Student: What are the two sequences?

Tutor: The target, a VOC domain-containing protein from Lactococcus: MTKLKFEGVLLTVKNFQRARAFYENLLDQIPIDNTDCNEQIITYESGISLASESAYLSWLQVDKHPHFKTTRRANTSQLYFEVDDLDAFHTLLTSKIVVDWIHKPIDSGYGTRTMRFYDYDGHTIEVAQSLPVLVQRSFAQGMKIEDIAEHFDLPIETIQTFLLEVEVSKKAN

The starting 78-residue minibinder: MMFFPLNQRLSGSQIAEVRAERAYLRERSAQYIRRIRESLASGDDSEAARRQRQNDLRQLRRLVRDIMYLSALLRNNA

Folding the sequences together gives this model.
């Protein structure tokens, strides 16, 4: 019996070095040490890979098939990220680039905020406010656990578990 | 997870389906909570244990986000 393993996603990009700067410096992606990019491909610890469009098309061994093309802004997929402070990230992002917005930060209507934009190559990126961090901040500001649980309509045990996440992250440092 | 826009008016049978799905997700989230808390209580601070707790926390965050969406959908149809 053959076994299948999911190993990640590949995004094609037109300008490899600019795409690397975007993903590494703005989206905090960390290259895998054993990745040999030769300026054609890179893989991040998250499982995201970038490949130059020319390298990708050459791998298909479809000679000059003009109908086989990459499509920008296809709106058929997205990457999803969470961030500790969405407003701070929004400020950082807009100070560094002219953002190609799908929508600016909005209230989702169910307790979180999110924003969506395209990268330089038309791949959709969603960045949302981390709920565990929001819980942790409410607690640090003096809200009681019972009041936090009521505010988010979540069990107290869930709130307690999110608060333990901070201690786990600090110990890893 | 079933999807309905937050502003959609649901039938009684759709509301029942949403409630059942939320209950299922709450049960799944409780399983992850127990795993995380048991792992922390064990005192195992190995790299493998820390990585497993981070993975479990990631799954818990996804479930809780879905639960909150379904809760908002039910509130909008109250």
């Amino acid at each position: 019996m053959t076994k299948l393993k999911f190993e990640g996603v590949l995004l094609t990009v037109k300008n490899f070095q600019r795409a690397r700067a975007f993903y590494e410096n703005l989206l905090d992606q960390i290259p895998i040490d054993n990745t040999d990019c030769n300026e054609q491909i890179i893989t991040y610890e998250s499982g995201i890979s970038l490949a130059s469009e020319s390298a990708y098309l050459s791998w298909l061994q479809v000679d000059k098939h003009p109908h086989f093309k990459t499509t920008r802004r296809a709106n058929t997929s997205q990457l999803y990220f969470e961030v500790d402070d969405l407003d701070a990230f929004h400020t950082l992002l807009t100070s560094k680039i002219v953002v190609d917005w799908i929508h600016k930060p909005i209230d989702s209507g169910y307790g979180t905020r999110t924003m969506r934009f395209y990268d330089y190559d038309g791949h959709t990126i969603e960045v949302a406010q981390s709920l565990p961090v929001l819980v942790q901040r409410s607690f640090a500001q003096g809200m009681k656990i019972e009041d936090i649980a009521e505010h988010f309509d979540l069990p107290i045990e869930t709130i307690q578990t999110f608060l333990l996440e901070v201690e786990v992250s600090k110990k890893a440092n | 997870m079933m999807f309905f826009p937050l502003n959609q008016r649901l039938s009684g049978s759709q509301i029942a389906e949403v409630r059942a799905e939320r209950a299922y997700l709450r049960e799944r989230s409780a399983q992850y909570i127990r795993r995380i808390r048991e792992s922390l209580a064990s005192g195992d601070d190995s790299e493998a244990a820390r990585r497993q707790r981070q993975n479990d926390l990631r799954q818990l965050r996804r479930l809780v986000r879905d639960i909150m969406y379904l809760s908002a959908l039910l509130r909008n149809n109250a």

Student: Where do they meet?

Tutor: Binder helix 1 lies along a target helix bearing E157, T161 and L164. Helix 2 runs from that helix past L154 to the loop around Y110, beside strand residues Y80 and E82. Every residue we discuss from 80 upward is the target's. All structures and binding effects here come from computation rather than measurement.

Student: What does the first step, L6A/R65L, do?

Tutor: It gives a predicted loss. Binder loop residue 6 leaves target G109. In helix 2, leucine cannot reproduce R65's hydrogen bond to Y80 or salt bridge to E82. Either change could be responsible.

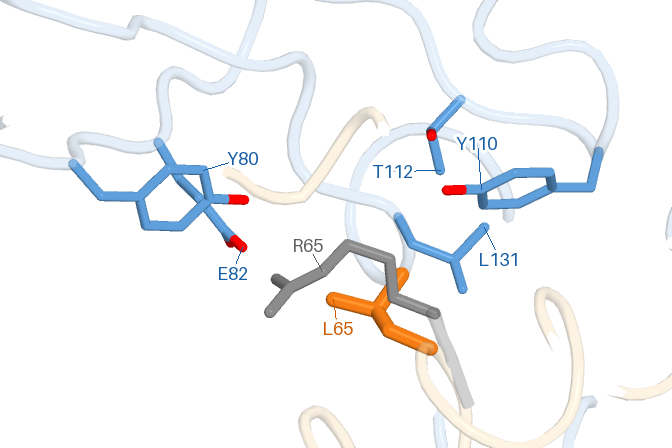
R65L near target Y80 and E82, with the old side chain gray, the new one orange and target residues blue. Only one of the repeated predictions is pictured each time, with dashes for its possible hydrogen bonds; the description keeps to bonds found in a majority of the models.

Student: And L57R/S71Y, both in helix 2?

Tutor: The pair is computed to be highly unfavorable. L57 packs against target E165, while S71 only grazes D153. Arginine might seem suited to glutamate, but no reliable pose emerges, so the cause is unclear.

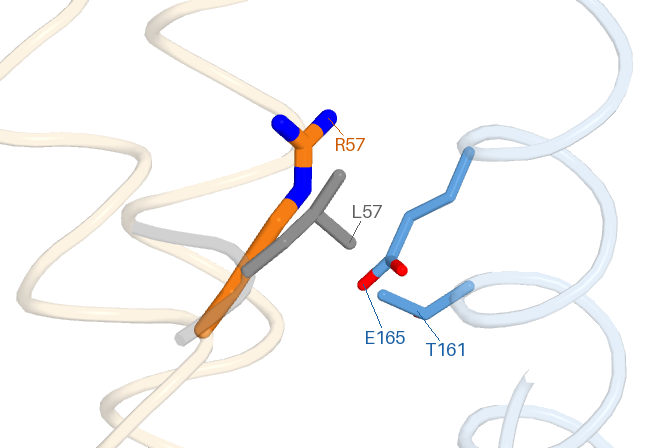
L57R beside target T161 and E165.

Student: What about R22Y/I36L/Y69M?

Tutor: That is a predicted gain, and it becomes the parent sequence. The pose shifts. In helix 1, residue 22 trades a faint contact with target D153 for packing on P155, residue 36 moves from T161 to hydrophobic L164 and V168, and R26 gains a salt bridge to E157. In helix 2, M69 only brushes Y110. The credit cannot be divided here.

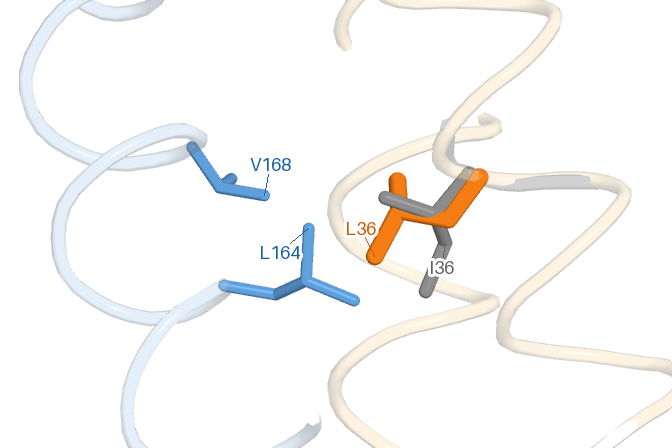
I36L near target L164 and V168, with the old binder overlaid on the new pose.

Student: How does V64A fare?

Tutor: Expected affinity is about unchanged, so the parent stays. This helix 2 valine contacts target T158, T161 and F162; in a shifted pose, alanine meets L154 and F162. Binder L6 regains G109 while R26 loses its salt bridge, perhaps balancing out.

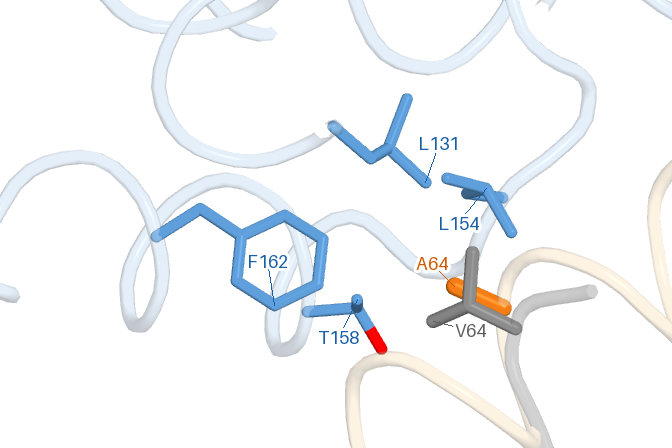
V64A among target L154, T158 and F162, with the old binder overlaid on the new pose.

Student: And L57F/V64A together?

Tutor: The modelled interaction gets stronger, giving a new parent. Residue 57 exchanges target V168 for T161 and keeps E165, while A64 again meets L154 and F162. With the pose shifting, binder L40 picks up L164. Since V64A alone is neutral, the broad phenylalanine ring probably supplies the gain, though it may need alanine alongside.

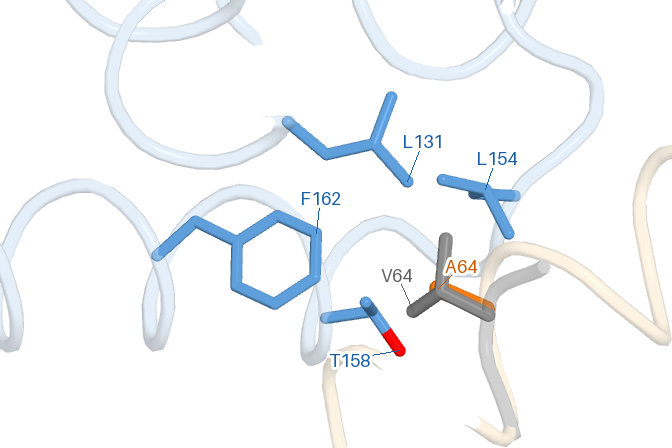
V64A near target L154 and F162, with the old binder superimposed on the new pose.

Student: What happens with R26K/M68W?

Tutor: It is expected to be a much weaker binder, with no dependable pose. R26 rests on target P155, and helix 2's M68 nestles among Y110, G111, L131, F152 and L154. Rigid tryptophan may not fit there, although lysine could contribute too.

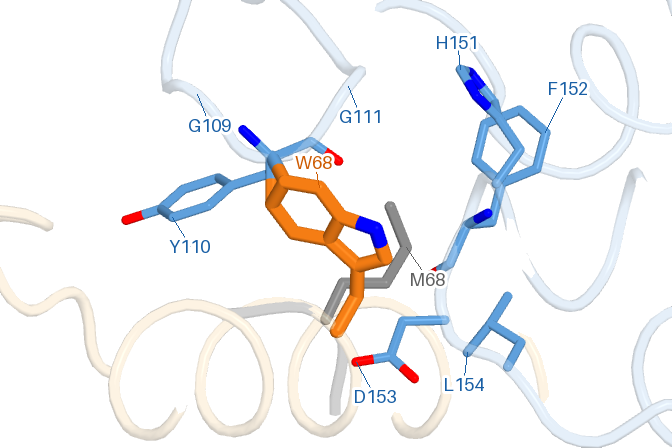
M68W among target Y110, G111, F152 and L154.

Student: What about M69Y, restoring the tyrosine?

Tutor: It is expected to enhance affinity, and is carried forward. Both side chains contact target Y110 here, and the only loss is binder M68's contact with F152. An aromatic ring plausibly packs better against another ring, suggesting that the earlier triple change gained despite Y69M.

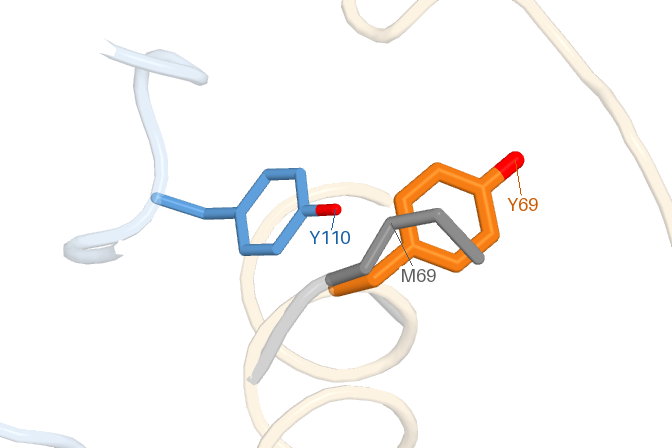
M69Y beside target Y110.

Student: And M2A/L36I?

Tutor: Predicted binding hardly moves, and the parent stays. Binder loop residue 2 has no lasting contact either way. Isoleucine packs on target T161, which L36 now only skims, but either hydrophobic shape seems acceptable.

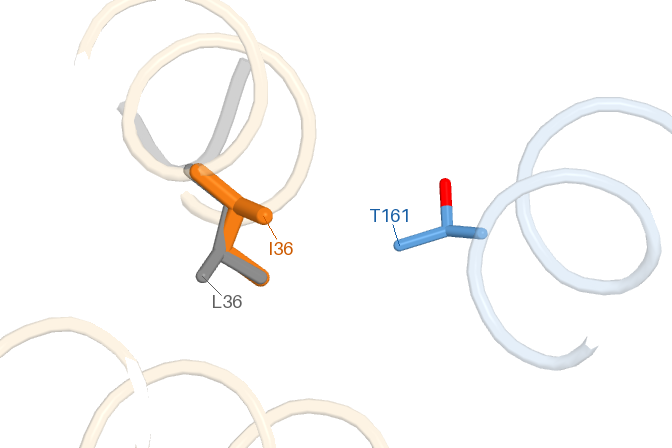
L36I next to target T161.

Student: What does L60Y do?

Tutor: It brings a large predicted loss. In helix 2, L60 packs against target T161 and F162. Tyrosine keeps both and adds a hydrogen bond to T158, while binder R61 loses F162. The ring may disturb its neighbor, but the contacts hardly explain so large a drop.

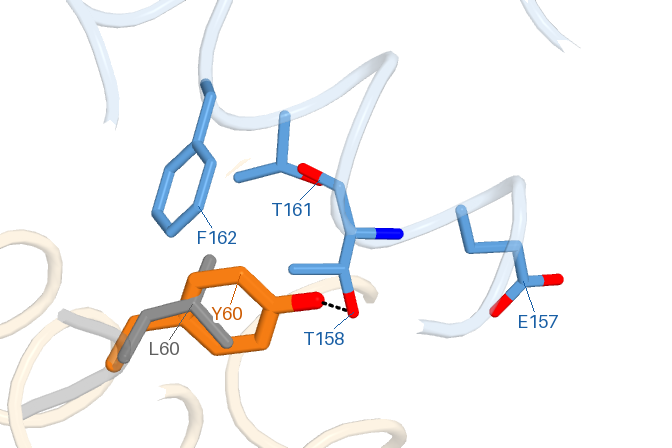
L60Y among target T158, T161 and F162.

Student: And L60N/R61H/M68T?

Tutor: The modelled interaction gets far weaker, and the pose is uncertain. L60 and M68 provide hydrophobic packing, while R61, also in helix 2, forms salt bridges to target E82 and E165. Shorter polar or mostly uncharged replacements probably cannot fill those roles, though no single change can be blamed.

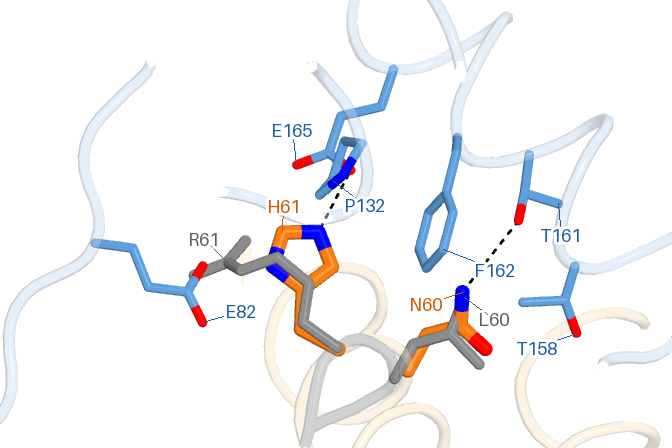
R61H and L60N near target E82, T161, F162 and E165.

Student: How about I33T?

Tutor: It is computed to be unfavorable. I33, in helix 1, packs against target E157 and T161, which threonine scarcely reaches, and binder R65 stops packing on Y80. The smaller, more polar side chain likely covers too little surface.

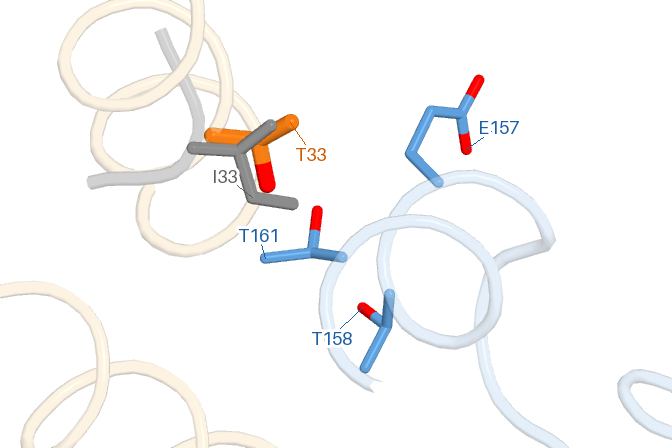
I33T beside target E157 and T161.

Student: What comes of R37T/R61H?

Tutor: It is expected to reduce affinity. Helix 1 loses R37's hydrogen bond to target Q160. H61 still reaches E82 and E165, but through hydrogen bonds instead of salt bridges. Lost charge pairing is a plausible cause, though the two changes are not separated.

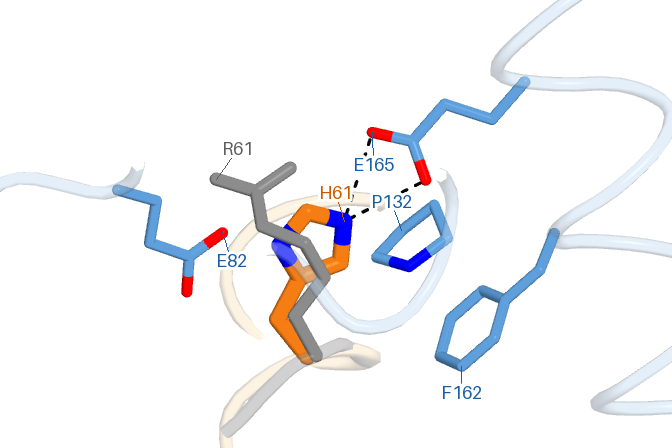
R61H among target E82, P132, F162 and E165.

Student: And M68F?

Tutor: That is a large predicted loss, leaving no trustworthy pose. Methionine can bend between target Y110, G111, L131 and L154, where a rigid ring probably cannot. The tryptophan step fits that reading.

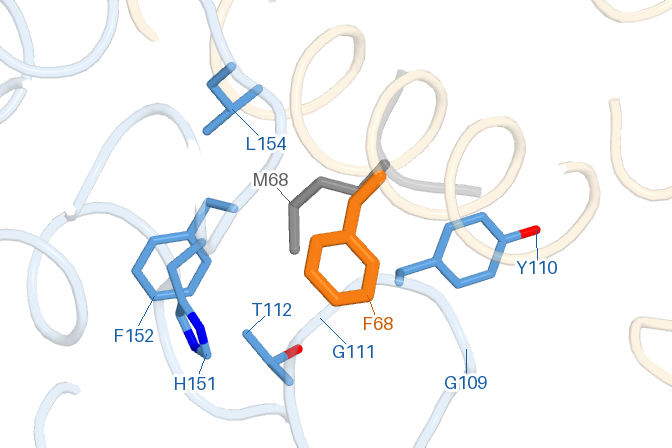
M68F near target Y110, G111 and L154.

Student: What about R26Q/I33T/A64I?

Tutor: It is expected to be a far weaker binder. Q26 nearly loses target P155, and T33 keeps only E157. I64 adds T158, but helix 2's I67 and S71 leave L154 and D153, possibly pushed away by its bulk. I33T alone costs less, so the other changes probably add to the loss.

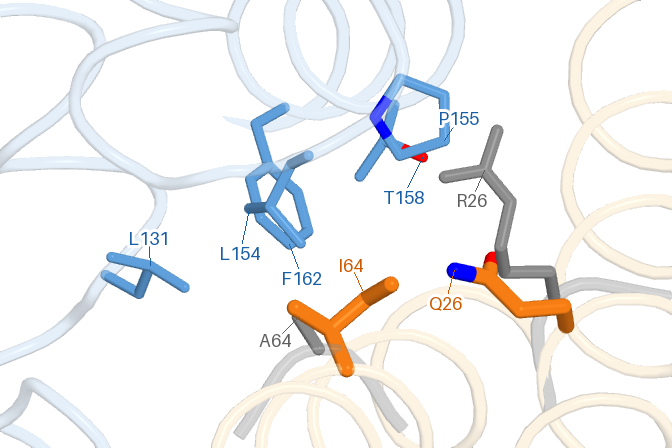
A64I and R26Q near target L154, P155, T158 and F162.

Student: How does R61Y fare?

Tutor: It is computed to be strongly unfavorable. Tyrosine retains packing on target P132 and F162 and hydrogen-bonds to E165, but both salt bridges disappear. As with histidine, this suggests the two glutamates call for a long, positive side chain.

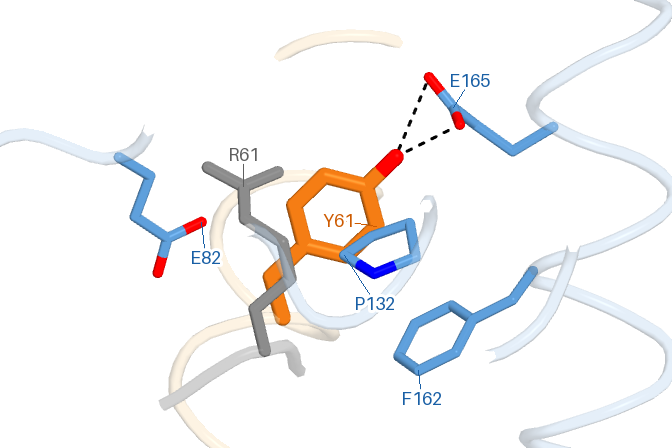
R61Y among target E82, P132, F162 and E165.

Student: And F4Y/N7R/L60V?

Tutor: The modelled interaction is about as strong as before, so the parent stays. Binder loop positions 4 and 7 make no stable contacts, old or new. V60 keeps target T161 but gives up F162, while F57 gains L164 and V168, perhaps compensating.

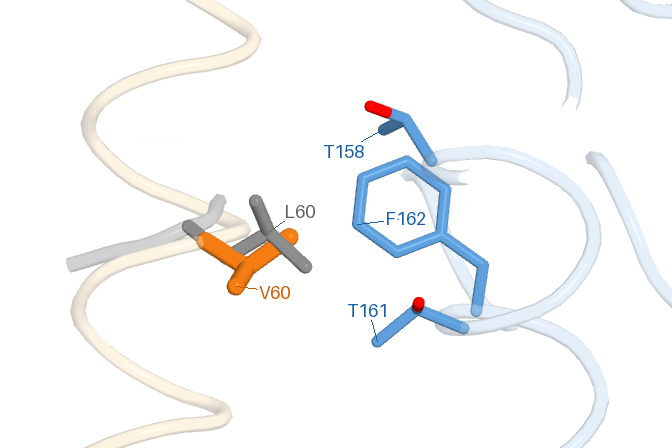
L60V near target T161 and F162.

Student: What does R37K do?

Tutor: It is computed to be roughly neutral and is not kept. Arginine's hydrogen bond to target Q160 gives way to a lysine salt bridge with E157, apparently an even trade.

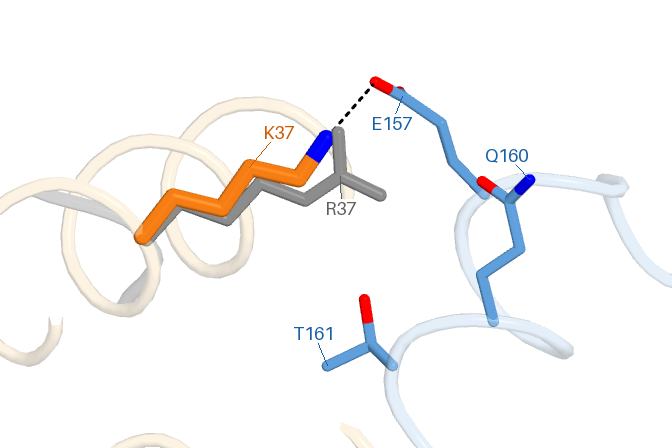
R37K beside target E157 and Q160.

Student: Which design comes out best?

Tutor: The one carrying R22Y/I36L/L57F/V64A. It has a confidently modelled interface and is expected to be a much stronger binder than the start: MMFFPLNQRLSGSQIAEVRAEYAYLRERSAQYIRRLRESLASGDDSEAARRQRQNDFRQLRRLARDIMYLSALLRNNA

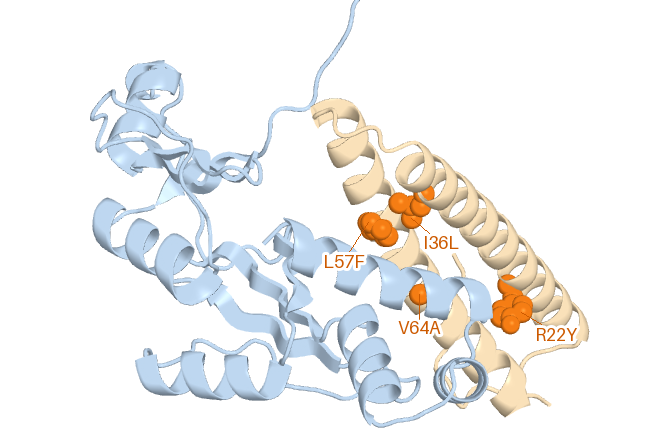
The final complex, with the target pale blue, the binder pale orange and side chains that differ from the start as orange spheres.

Student: So what does this target want?

Tutor: The predictions favor an interface carried mainly by binder helix 2: arginine at 61 between target E82 and E165, flexible methionine at 68 near L131 and L154, and tyrosine at 69 against Y110. They favor phenylalanine at 57 over T161 and E165, a small residue at 64, and leucine or valine at 60. R65, facing Y80 and E82, looks worth keeping, though it never changes alone.

In helix 1, they favor isoleucine at 33, and accept leucine or isoleucine at 36 and arginine or lysine at 37. They argue against tyrosine at 60, aromatic rings at 68, threonine at 33 and giving up the charge at 61.